# Fitting a nanobody to a TusA family sulfurtransferase

How do you cover greasy side chains without stranding the charges beside them? That is the problem posed by this cyanobacterial TusA family sulfurtransferase, where leucines and a histidine share a few strands with acidic residues, flanked by loops.

The target: MENKPVATLDVRQTKCPLNFVQTRLALEKIAVGQVLEVWVDPASQSVMNIPSSLRVEGQAVIYEELDEAMPGGHALKLGVRRLK

The starting binder, a nanobody: QVQLVESGGGVVQPGRSLRLSCAASGSISNIKSIGWYRQAPGKQRELVASIWLRSGRINYADSVKGRFTISRDNSKNTMYLQMNSLKPEDTAVYYCYAFSRVYIGGIPTGVVPYWGQGTQVTVSS

A model of the two together, with the target as the first chain:
Amino acid sequence: MENKPVATLDVRQTKCPLNFVQTRLALEKIAVGQVLEVWVDPASQSVMNIPSSLRVEGQAVIYEELDEAMPGGHALKLGVRRLK
Amino acid sequence: QVQLVESGGGVVQPGRSLRLSCAASGSISNIKSIGWYRQAPGKQRELVASIWLRSGRINYADSVKGRFTISRDNSKNTMYLQMNSLKPEDTAVYYCYAFSRVYIGGIPTGVVPYWGQGTQVTVSS
């Protein structure tokens, strides 16, 4: 299960740019090739900004799953594979 | 693009009720969820209620469960928030929101959020 995340980060209550900084820091804590799952508020501009910025920095967004019922509400779950 | 227009805000006494409406227009076929956020002065926005259109799933913030009810009228592309037993802590600007899925060549490639301009709800004696 190489696409299964080894860590989860919830940034639904965190504003730009801190949410992206936290995502980068969480990626640094996992090994290259591993996946971080990031939870983003689907009603936030971060749903466009975080995937775009990760791709610019050379990481891969390997899935984007909308989840209707999460602890604390709904989420967009981003699967981020660390490539660098 | 999607346009959202809220109405129904106002000033009411504690314990009273208000009904908010959100009319949606434009390219609404890809909307996945519609609902309400609110923002009180000096606080972060909070999700109040949501409805997921395909499944019909409804979520509420714990602070409004049992007092607020979200519903929709598909024939009018309108969503409602019935707010009963209003408290001073419900005072906020209430925003209708939606988000849609973006597809390129049938491949889901993003999520786009939409917001109304907000309607003020004030609960005070």
């Amino acid at each position: 299960m190489e696409n299964k995340p080894v860590a989860t980060l919830d940034v639904r209550q965190t504003k730009c740019p801190l949410n992206f900084v936290q995502t980068r820091l969480a990626l640094e804590k996992i090994a290259v090739g591993q996946v971080l799952e990031v939870w983003v508020d689907p009603a936030s501009q971060s749903v466009m900004n975080i995937p775009s910025s990760l791709r610019v920095e050379g990481q891969a967004v390997i899935y984007e799953e909308l989840d209707e019922a999460m602890p604390g509400g709904h989420a967009l779950k981003l699967g981020v594979r660390r490539l660098k | 693009q999607v346009q959202l227009v809220e109405s129904g805000g106002g000033v009411v006494q504690p314990g009273r009720s208000l009904r908010l409406s959100c009319a949606a227009s434009g390219s609404i076929s890809n909307i996945k969820s519609i609902g309400w956020y609110r923002q009180a002065p000096g606080k972060q926005r909070e999700l109040v209620a949501s409805i997921w259109l395909r499944s019909g799933r409804i979520n509420y913030a714990d602070s409004v469960k049992g007092r607020f009810t979200i519903s929709r009228d598909n024939s009018k592309n309108t969503m409602y928030l019935q707010m009963n037993s209003l408290k001073p802590e419900d005072t906020a600007v209430y925003y209708c929101y939606a988000f849609s899925r973006v597809y390129i060549g049938g491949i889901p490639t993003g999520v786009v959020p939409y917001w109304g301009q907000g309607t003020q709800v004030t609960v005070s004696s």

Numbering runs sequentially along each chain, with no antibody scheme. Nothing here is measured in a lab; every structure and outcome is computed. Each round changes the incumbent, the best design so far, and is judged against it. Target residues are always marked as such; all others are the binder's.

## Round 1: N59W and R101Q

Q: Do N59W and R101Q leave predicted binding unchanged?

A: No, it goes up, and this becomes the incumbent. In CDR2, N59 gives up a hydrogen bond to the backbone of target E68, and tryptophan lies against target G72 and G73. Glycines leave their backbone exposed, which plausibly suits a flat ring. In CDR3, position 101 trades a hydrogen bond to the backbone of target E64 for contact with target L66, while F99 gains contact with target H74. This round cannot apportion the credit.

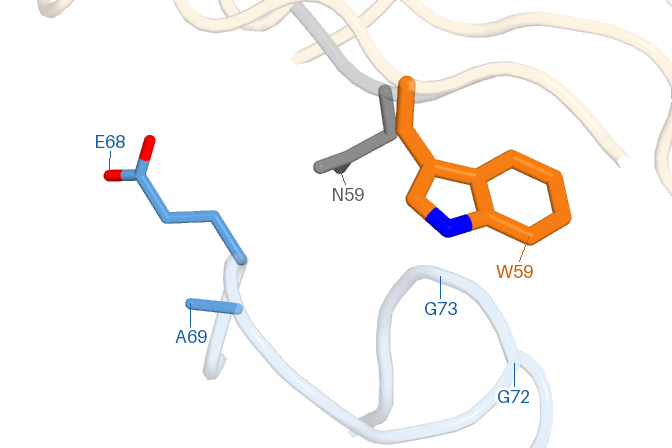
N59W near target E68, A69, G72 and G73, with the old side chain gray, the new one orange and target residues blue. These views use one predicted model apiece and draw its polar contacts as dashes; the text counts only contacts that most of the models share.

## Round 2: S33F and G110Q

Q: What do S33F and G110Q do to the modelled strength of the complex?

A: They weaken it greatly, leaving no reliable pose. S33 in CDR1 only grazes target H74, as G110 in CDR3 does target E64. Both replacements add bulk, so either may cause crowding.

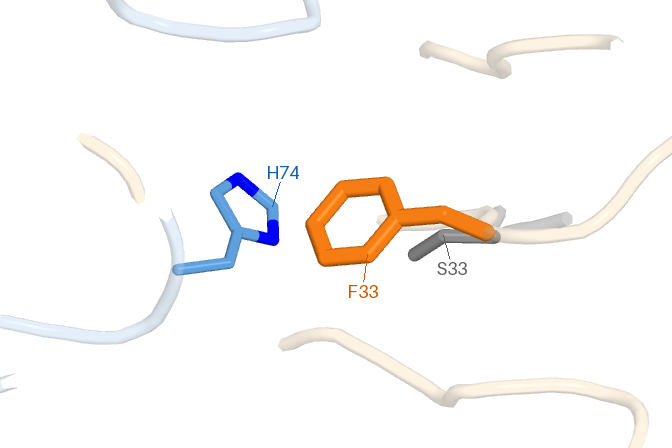
S33F beside target H74, with the variant overlaid on the earlier pose.

## Round 3: S33Q

Q: Is S33Q an upgrade?

A: Yes, a large predicted upgrade, and it is kept. Where serine hardly reaches target H74, glutamine rests against it and forms a hydrogen bond, probably thanks to its length and amide tip.

Neighbors adjust too. K32 gains a salt bridge to target E65 and a hydrogen bond to the backbone of target L66, and Y37 shifts its packing from target D41 to target H74. Hydrogen bonds from S55 to target E68 and from Q44 to the backbone of target Q13 disappear.

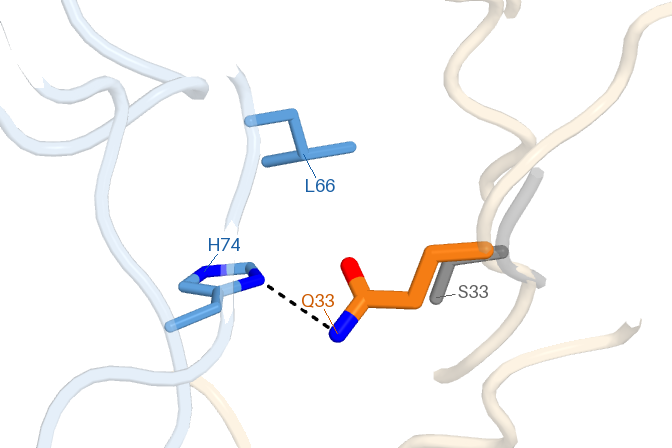
S33Q with target L66 and H74, with the old binder overlaid on the new pose.

## Round 4: Y97D

Q: Could Y97D weaken the interaction with the target?

A: Yes, it is expected to weaken it severely. Y97, at the base of CDR3, only brushes target H74, while aspartate touches target A43. Despite a few gained contacts, Q33 loses its hydrogen bond to target H74, and K32 loses its salt bridge and backbone bond. Perhaps the tyrosine supports the binding geometry, or an added acid is unwelcome near this acidic surface.

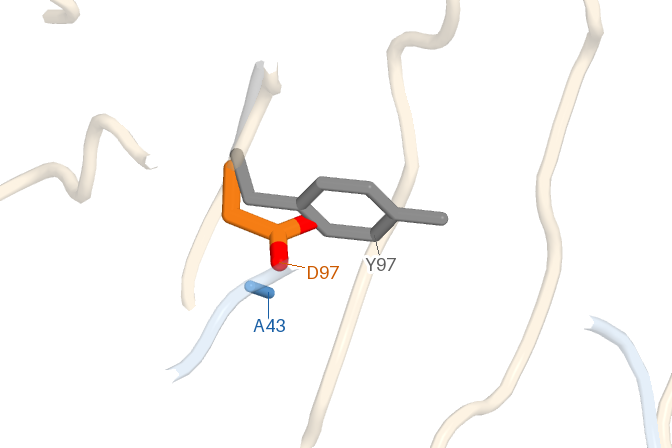
Y97D near target A43, with the old binder overlaid on the new pose.

## Round 5: F99M and P108A

Q: Do F99M and P108A compromise binding?

A: Yes, predicted binding suffers badly, and no trustworthy pose emerges. In CDR3, F99 spans target P42, L66 and H74, while P108 touches target E65 and makes a backbone-to-backbone hydrogen bond with target E64. Both changes swap a ring for something more flexible, which may loosen the fit.

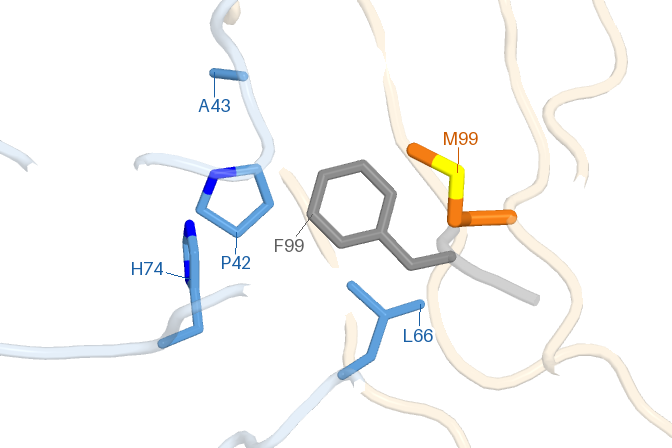
F99M among target P42, A43, L66 and H74.

## Round 6: Y97S and T109D

Q: Is modelled binding the same after Y97S and T109D?

A: No, it drops sharply, and the placement becomes uncertain. Serine removes the ring that grazes target H74. T109, in CDR3, pairs its backbone with target E64; aspartate favors strand conformations less and brings negative charge toward an acidic strand. Either change could be responsible.

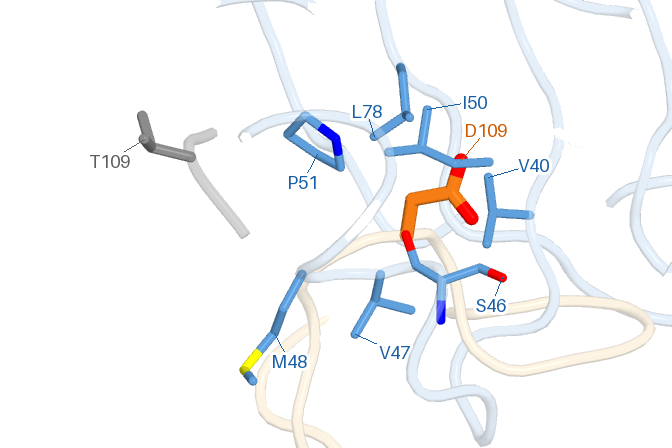
T109D overlaid on the earlier pose, with target V40, S46, V47, M48, I50, P51 and L78.

## Round 7: F99R and Q101R

Q: What do F99R and Q101R do to the predicted strength of the complex?

A: They weaken it drastically, with no dependable pose. Arginines might seem natural against an acidic target. But F99 occupies a largely nonpolar patch, and in the incumbent Q101 hydrogen-bonds to the backbone of target E64 and L66. Neither job obviously calls for a charge.

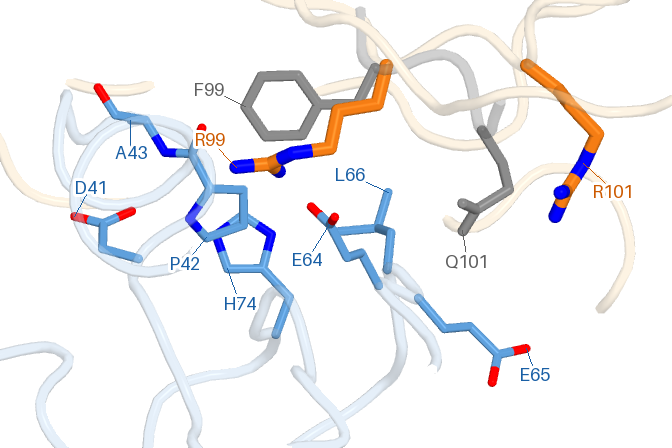
F99R and Q101R overlaid on the earlier pose, with target D41, P42, A43, E64, E65, L66 and H74.

## Round 8: K32L and V111M

Q: Are K32L and V111M an upgrade?

A: No, a major predicted downgrade, without a credible pose. Leucine cannot reproduce the salt bridge from K32 to target E65, or a side-chain hydrogen bond. In CDR3, V111 nestles against target L66 and L76, where the longer methionine may fit poorly.

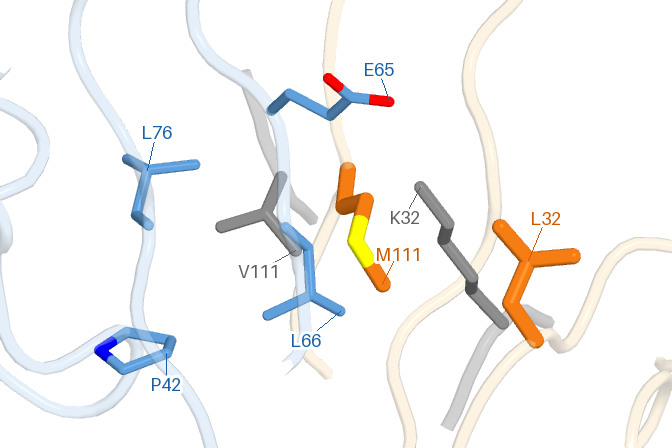
V111M and K32L overlaid on the earlier pose, with target P42, E65, L66 and L76.

## Round 9: K32R and R57S

Q: Could K32R and R57S weaken the interaction?

A: Yes, the expected loss is large. Arginine at 32 keeps the charge, yet loses the bridge to target E65 and the bond to target L66, which it now scarcely touches. In CDR2, serine cannot replace the salt bridge from R57 to target E68. W59 also leaves target M70, and I107 leaves target Y63. Keeping one positive charge does not preserve this network.

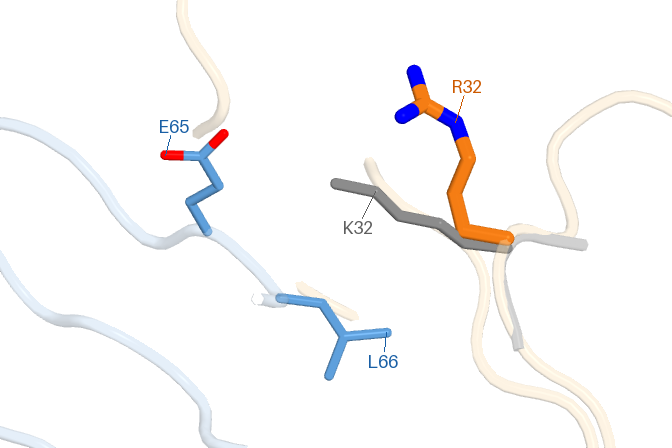
K32R beside target E65 and L66.

## Round 10: Y97L and P108L

Q: Is binding compromised by Y97L and P108L?

A: Yes, heavily in the prediction, which settles on no clear pose. Leucine offers neither the flat ring of Y97 nor the backbone constraint of P108 beside target E64 and E65. Shape may matter more here than greasiness.

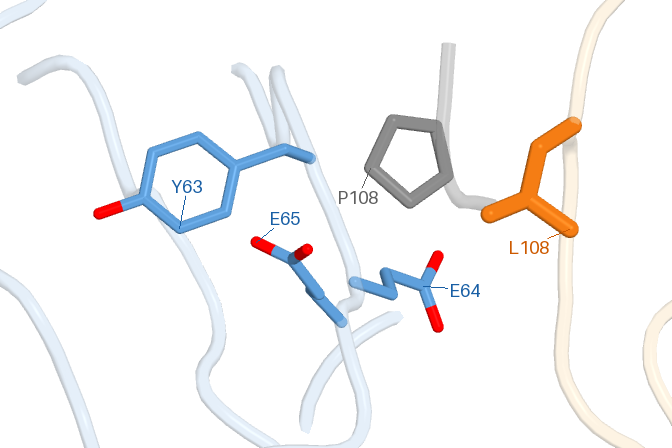
P108L overlaid on the earlier pose, with target Y63, E64 and E65.

## Round 11: R57L and F99Y

Q: Do R57L and F99Y leave predicted binding unchanged?

A: No, it falls steeply, and the pose is unreliable. Leucine removes the charge that pairs with target E68. Tyrosine keeps the ring at 99 but adds a hydroxyl that may be hard to accommodate among target P42, L66 and H74.

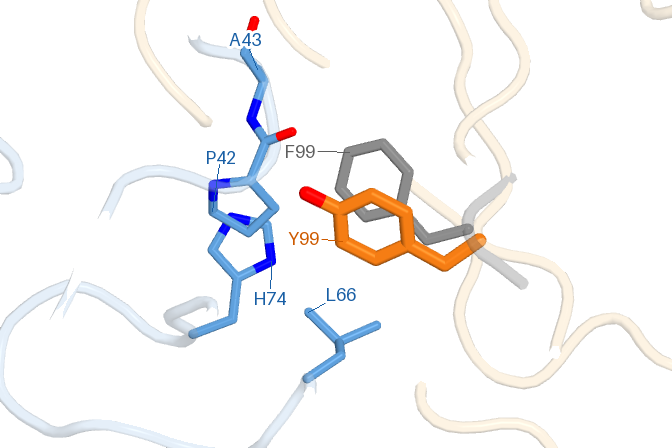
F99Y overlaid on the earlier pose, with target P42, A43, L66 and H74.

## Round 12: W59N

Q: What does W59N do to the modelled strength of the complex?

A: It weakens it greatly. Tryptophan covers target M70, G72 and G73, whereas asparagine only grazes target H74. S55 regains its bond to target E68, but K32 loses its salt bridge, and Q33 and F99 stop packing against target H74. This reversal isolates one change from round 1: the tryptophan matters in this design, apparently by steadying the wider interface.

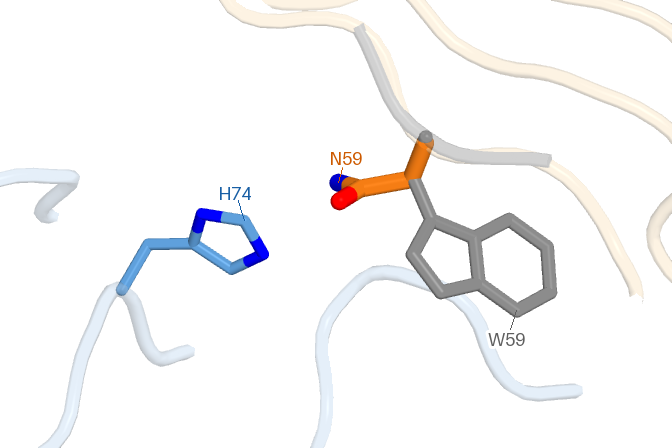
W59N near target H74, with the old binder overlaid on the new pose.

## Round 13: Y97T and Q101F

Q: Do Y97T and Q101F make an upgrade?

A: No, a steep predicted downgrade, with no convincing pose. The ring at 97 is gone again, and phenylalanine has no amide to bond with the backbone of target E64 and L66. The two effects cannot be separated.

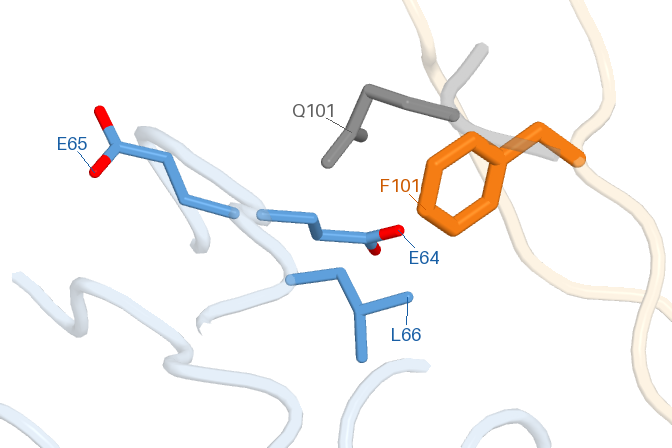
Q101F beside target E64, E65 and L66.

## Round 14: V111I and P113S

Q: Could V111I and P113S weaken the interaction?

A: Unlikely; they are predicted to strengthen it, and both enter the incumbent. Valine at 111 contacts target L66 and L76, while isoleucine contacts target P42. An extra carbon on a still-branched side chain may suit this nonpolar area. Position 113, also in CDR3, has no stable target contact before or after, so contacts cannot explain any part it plays. Neither change is tested alone.

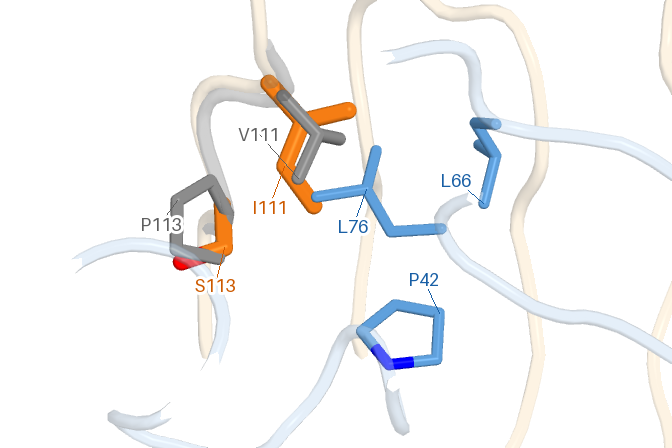
V111I and P113S with target P42, L66 and L76.

## Round 15: F99E and I107L

Q: Do F99E and I107L compromise binding?

A: Yes, modelled binding is severely compromised, and no firm pose remains. Glutamate puts a charge where F99 meets target P42, L66 and H74, probably a costly burial. Leucine also reshapes the CDR3 side chain that rests on target Y63.

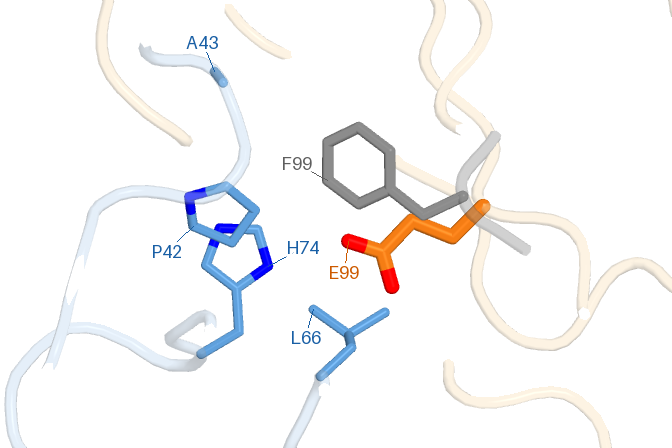
F99E overlaid on the earlier pose, with target P42, A43, L66 and H74.

## Round 16: W52P and W59N

Q: Does predicted binding stay the same with W52P and W59N?

A: No, it plunges, leaving the pose in doubt. CDR2 loses two broad rings: W52 across target L66, D67, E68 and H74, and W59 on the target's glycine loop. W59N is already damaging alone, so we cannot judge the proline separately.

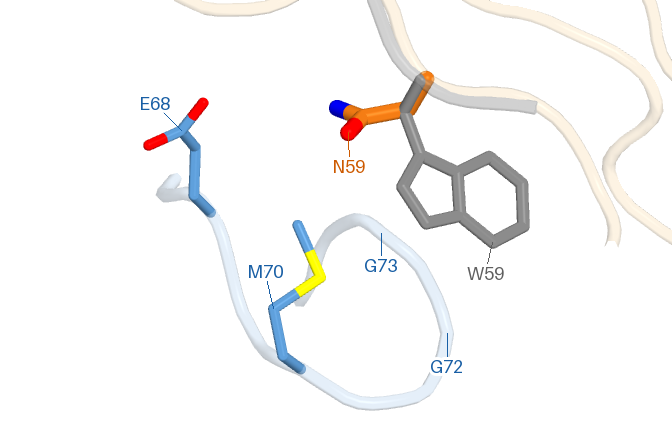
W59N overlaid on the earlier pose, with target E68, M70, G72 and G73.

## Round 17: F99I and I107V

Q: What do F99I and I107V do to the computed strength of the complex?

A: They weaken it greatly. V107 still touches target Y63, but I99 keeps only target L66, losing target P42 and H74. A few contacts appear elsewhere, while K32 stops packing on target L66 and W59 leaves target M70. The lost reach of the ring is a plausible cause, though it is not isolated.

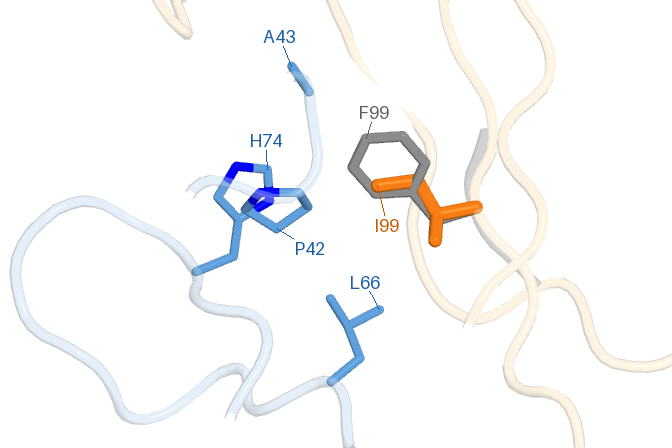
F99I among target P42, A43, L66 and H74.

## Round 18: W52H and F99Y

Q: Are W52H and F99Y an upgrade?

A: No, a large predicted downgrade, with no reliable pose. Histidine offers less surface than W52 spreads over target L66 through E68 and H74, and tyrosine again adds a hydroxyl at 99. Staying aromatic at both positions is not enough.

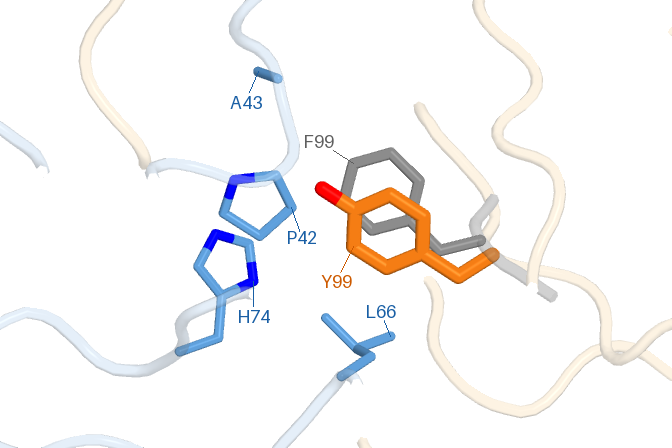
F99Y overlaid on the earlier pose, with target P42, A43, L66 and H74.

## What this target wants

The best design comes from round 14 and carries S33Q, N59W, R101Q, V111I and P113S. Its interface is modelled with confidence, and its predicted binding is far better than the starting design's.

Its sequence: QVQLVESGGGVVQPGRSLRLSCAASGSISNIKQIGWYRQAPGKQRELVASIWLRSGRIWYADSVKGRFTISRDNSKNTMYLQMNSLKPEDTAVYYCYAFSQVYIGGIPTGIVSYWGQGTQVTVSS

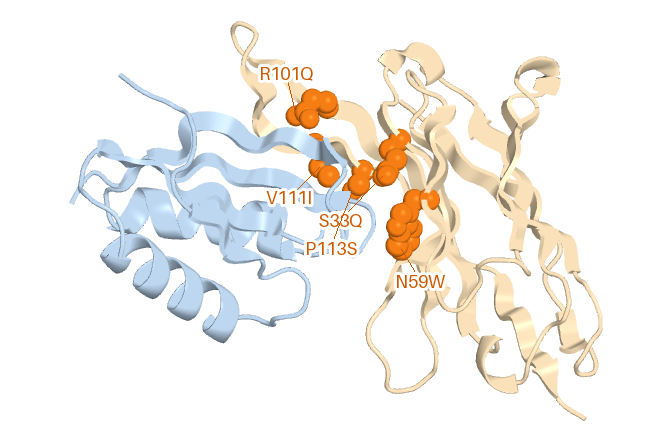
The final complex, target pale blue and binder pale orange, with side chains that differ from the start as orange spheres.

The predictions favor surrounding target H74 and L66. Q33 and Y37 hydrogen-bond to the histidine, while L47, W52 and F99 pack against it. Single changes give the clearest support to glutamine at 33, tryptophan at 59 over the target's glycine loop, and tyrosine rather than aspartate at 97, despite its scant direct contact.

The paired changes are less decisive, but they point to phenylalanine at 99, tryptophan at 52 and a branched hydrophobic residue at 111. Along the target's acidic strand, the preferred design uses K32 and Q101 to bond to backbone, R57 to pair with target E68, and the backbone of P108, T109 and G110 to meet target E64.

On these predictions, avoid shrinking the large rings, placing charge at 97 or 99, stripping the polar groups from 32, 57 or 101, or disturbing the stretch from 107 to 110.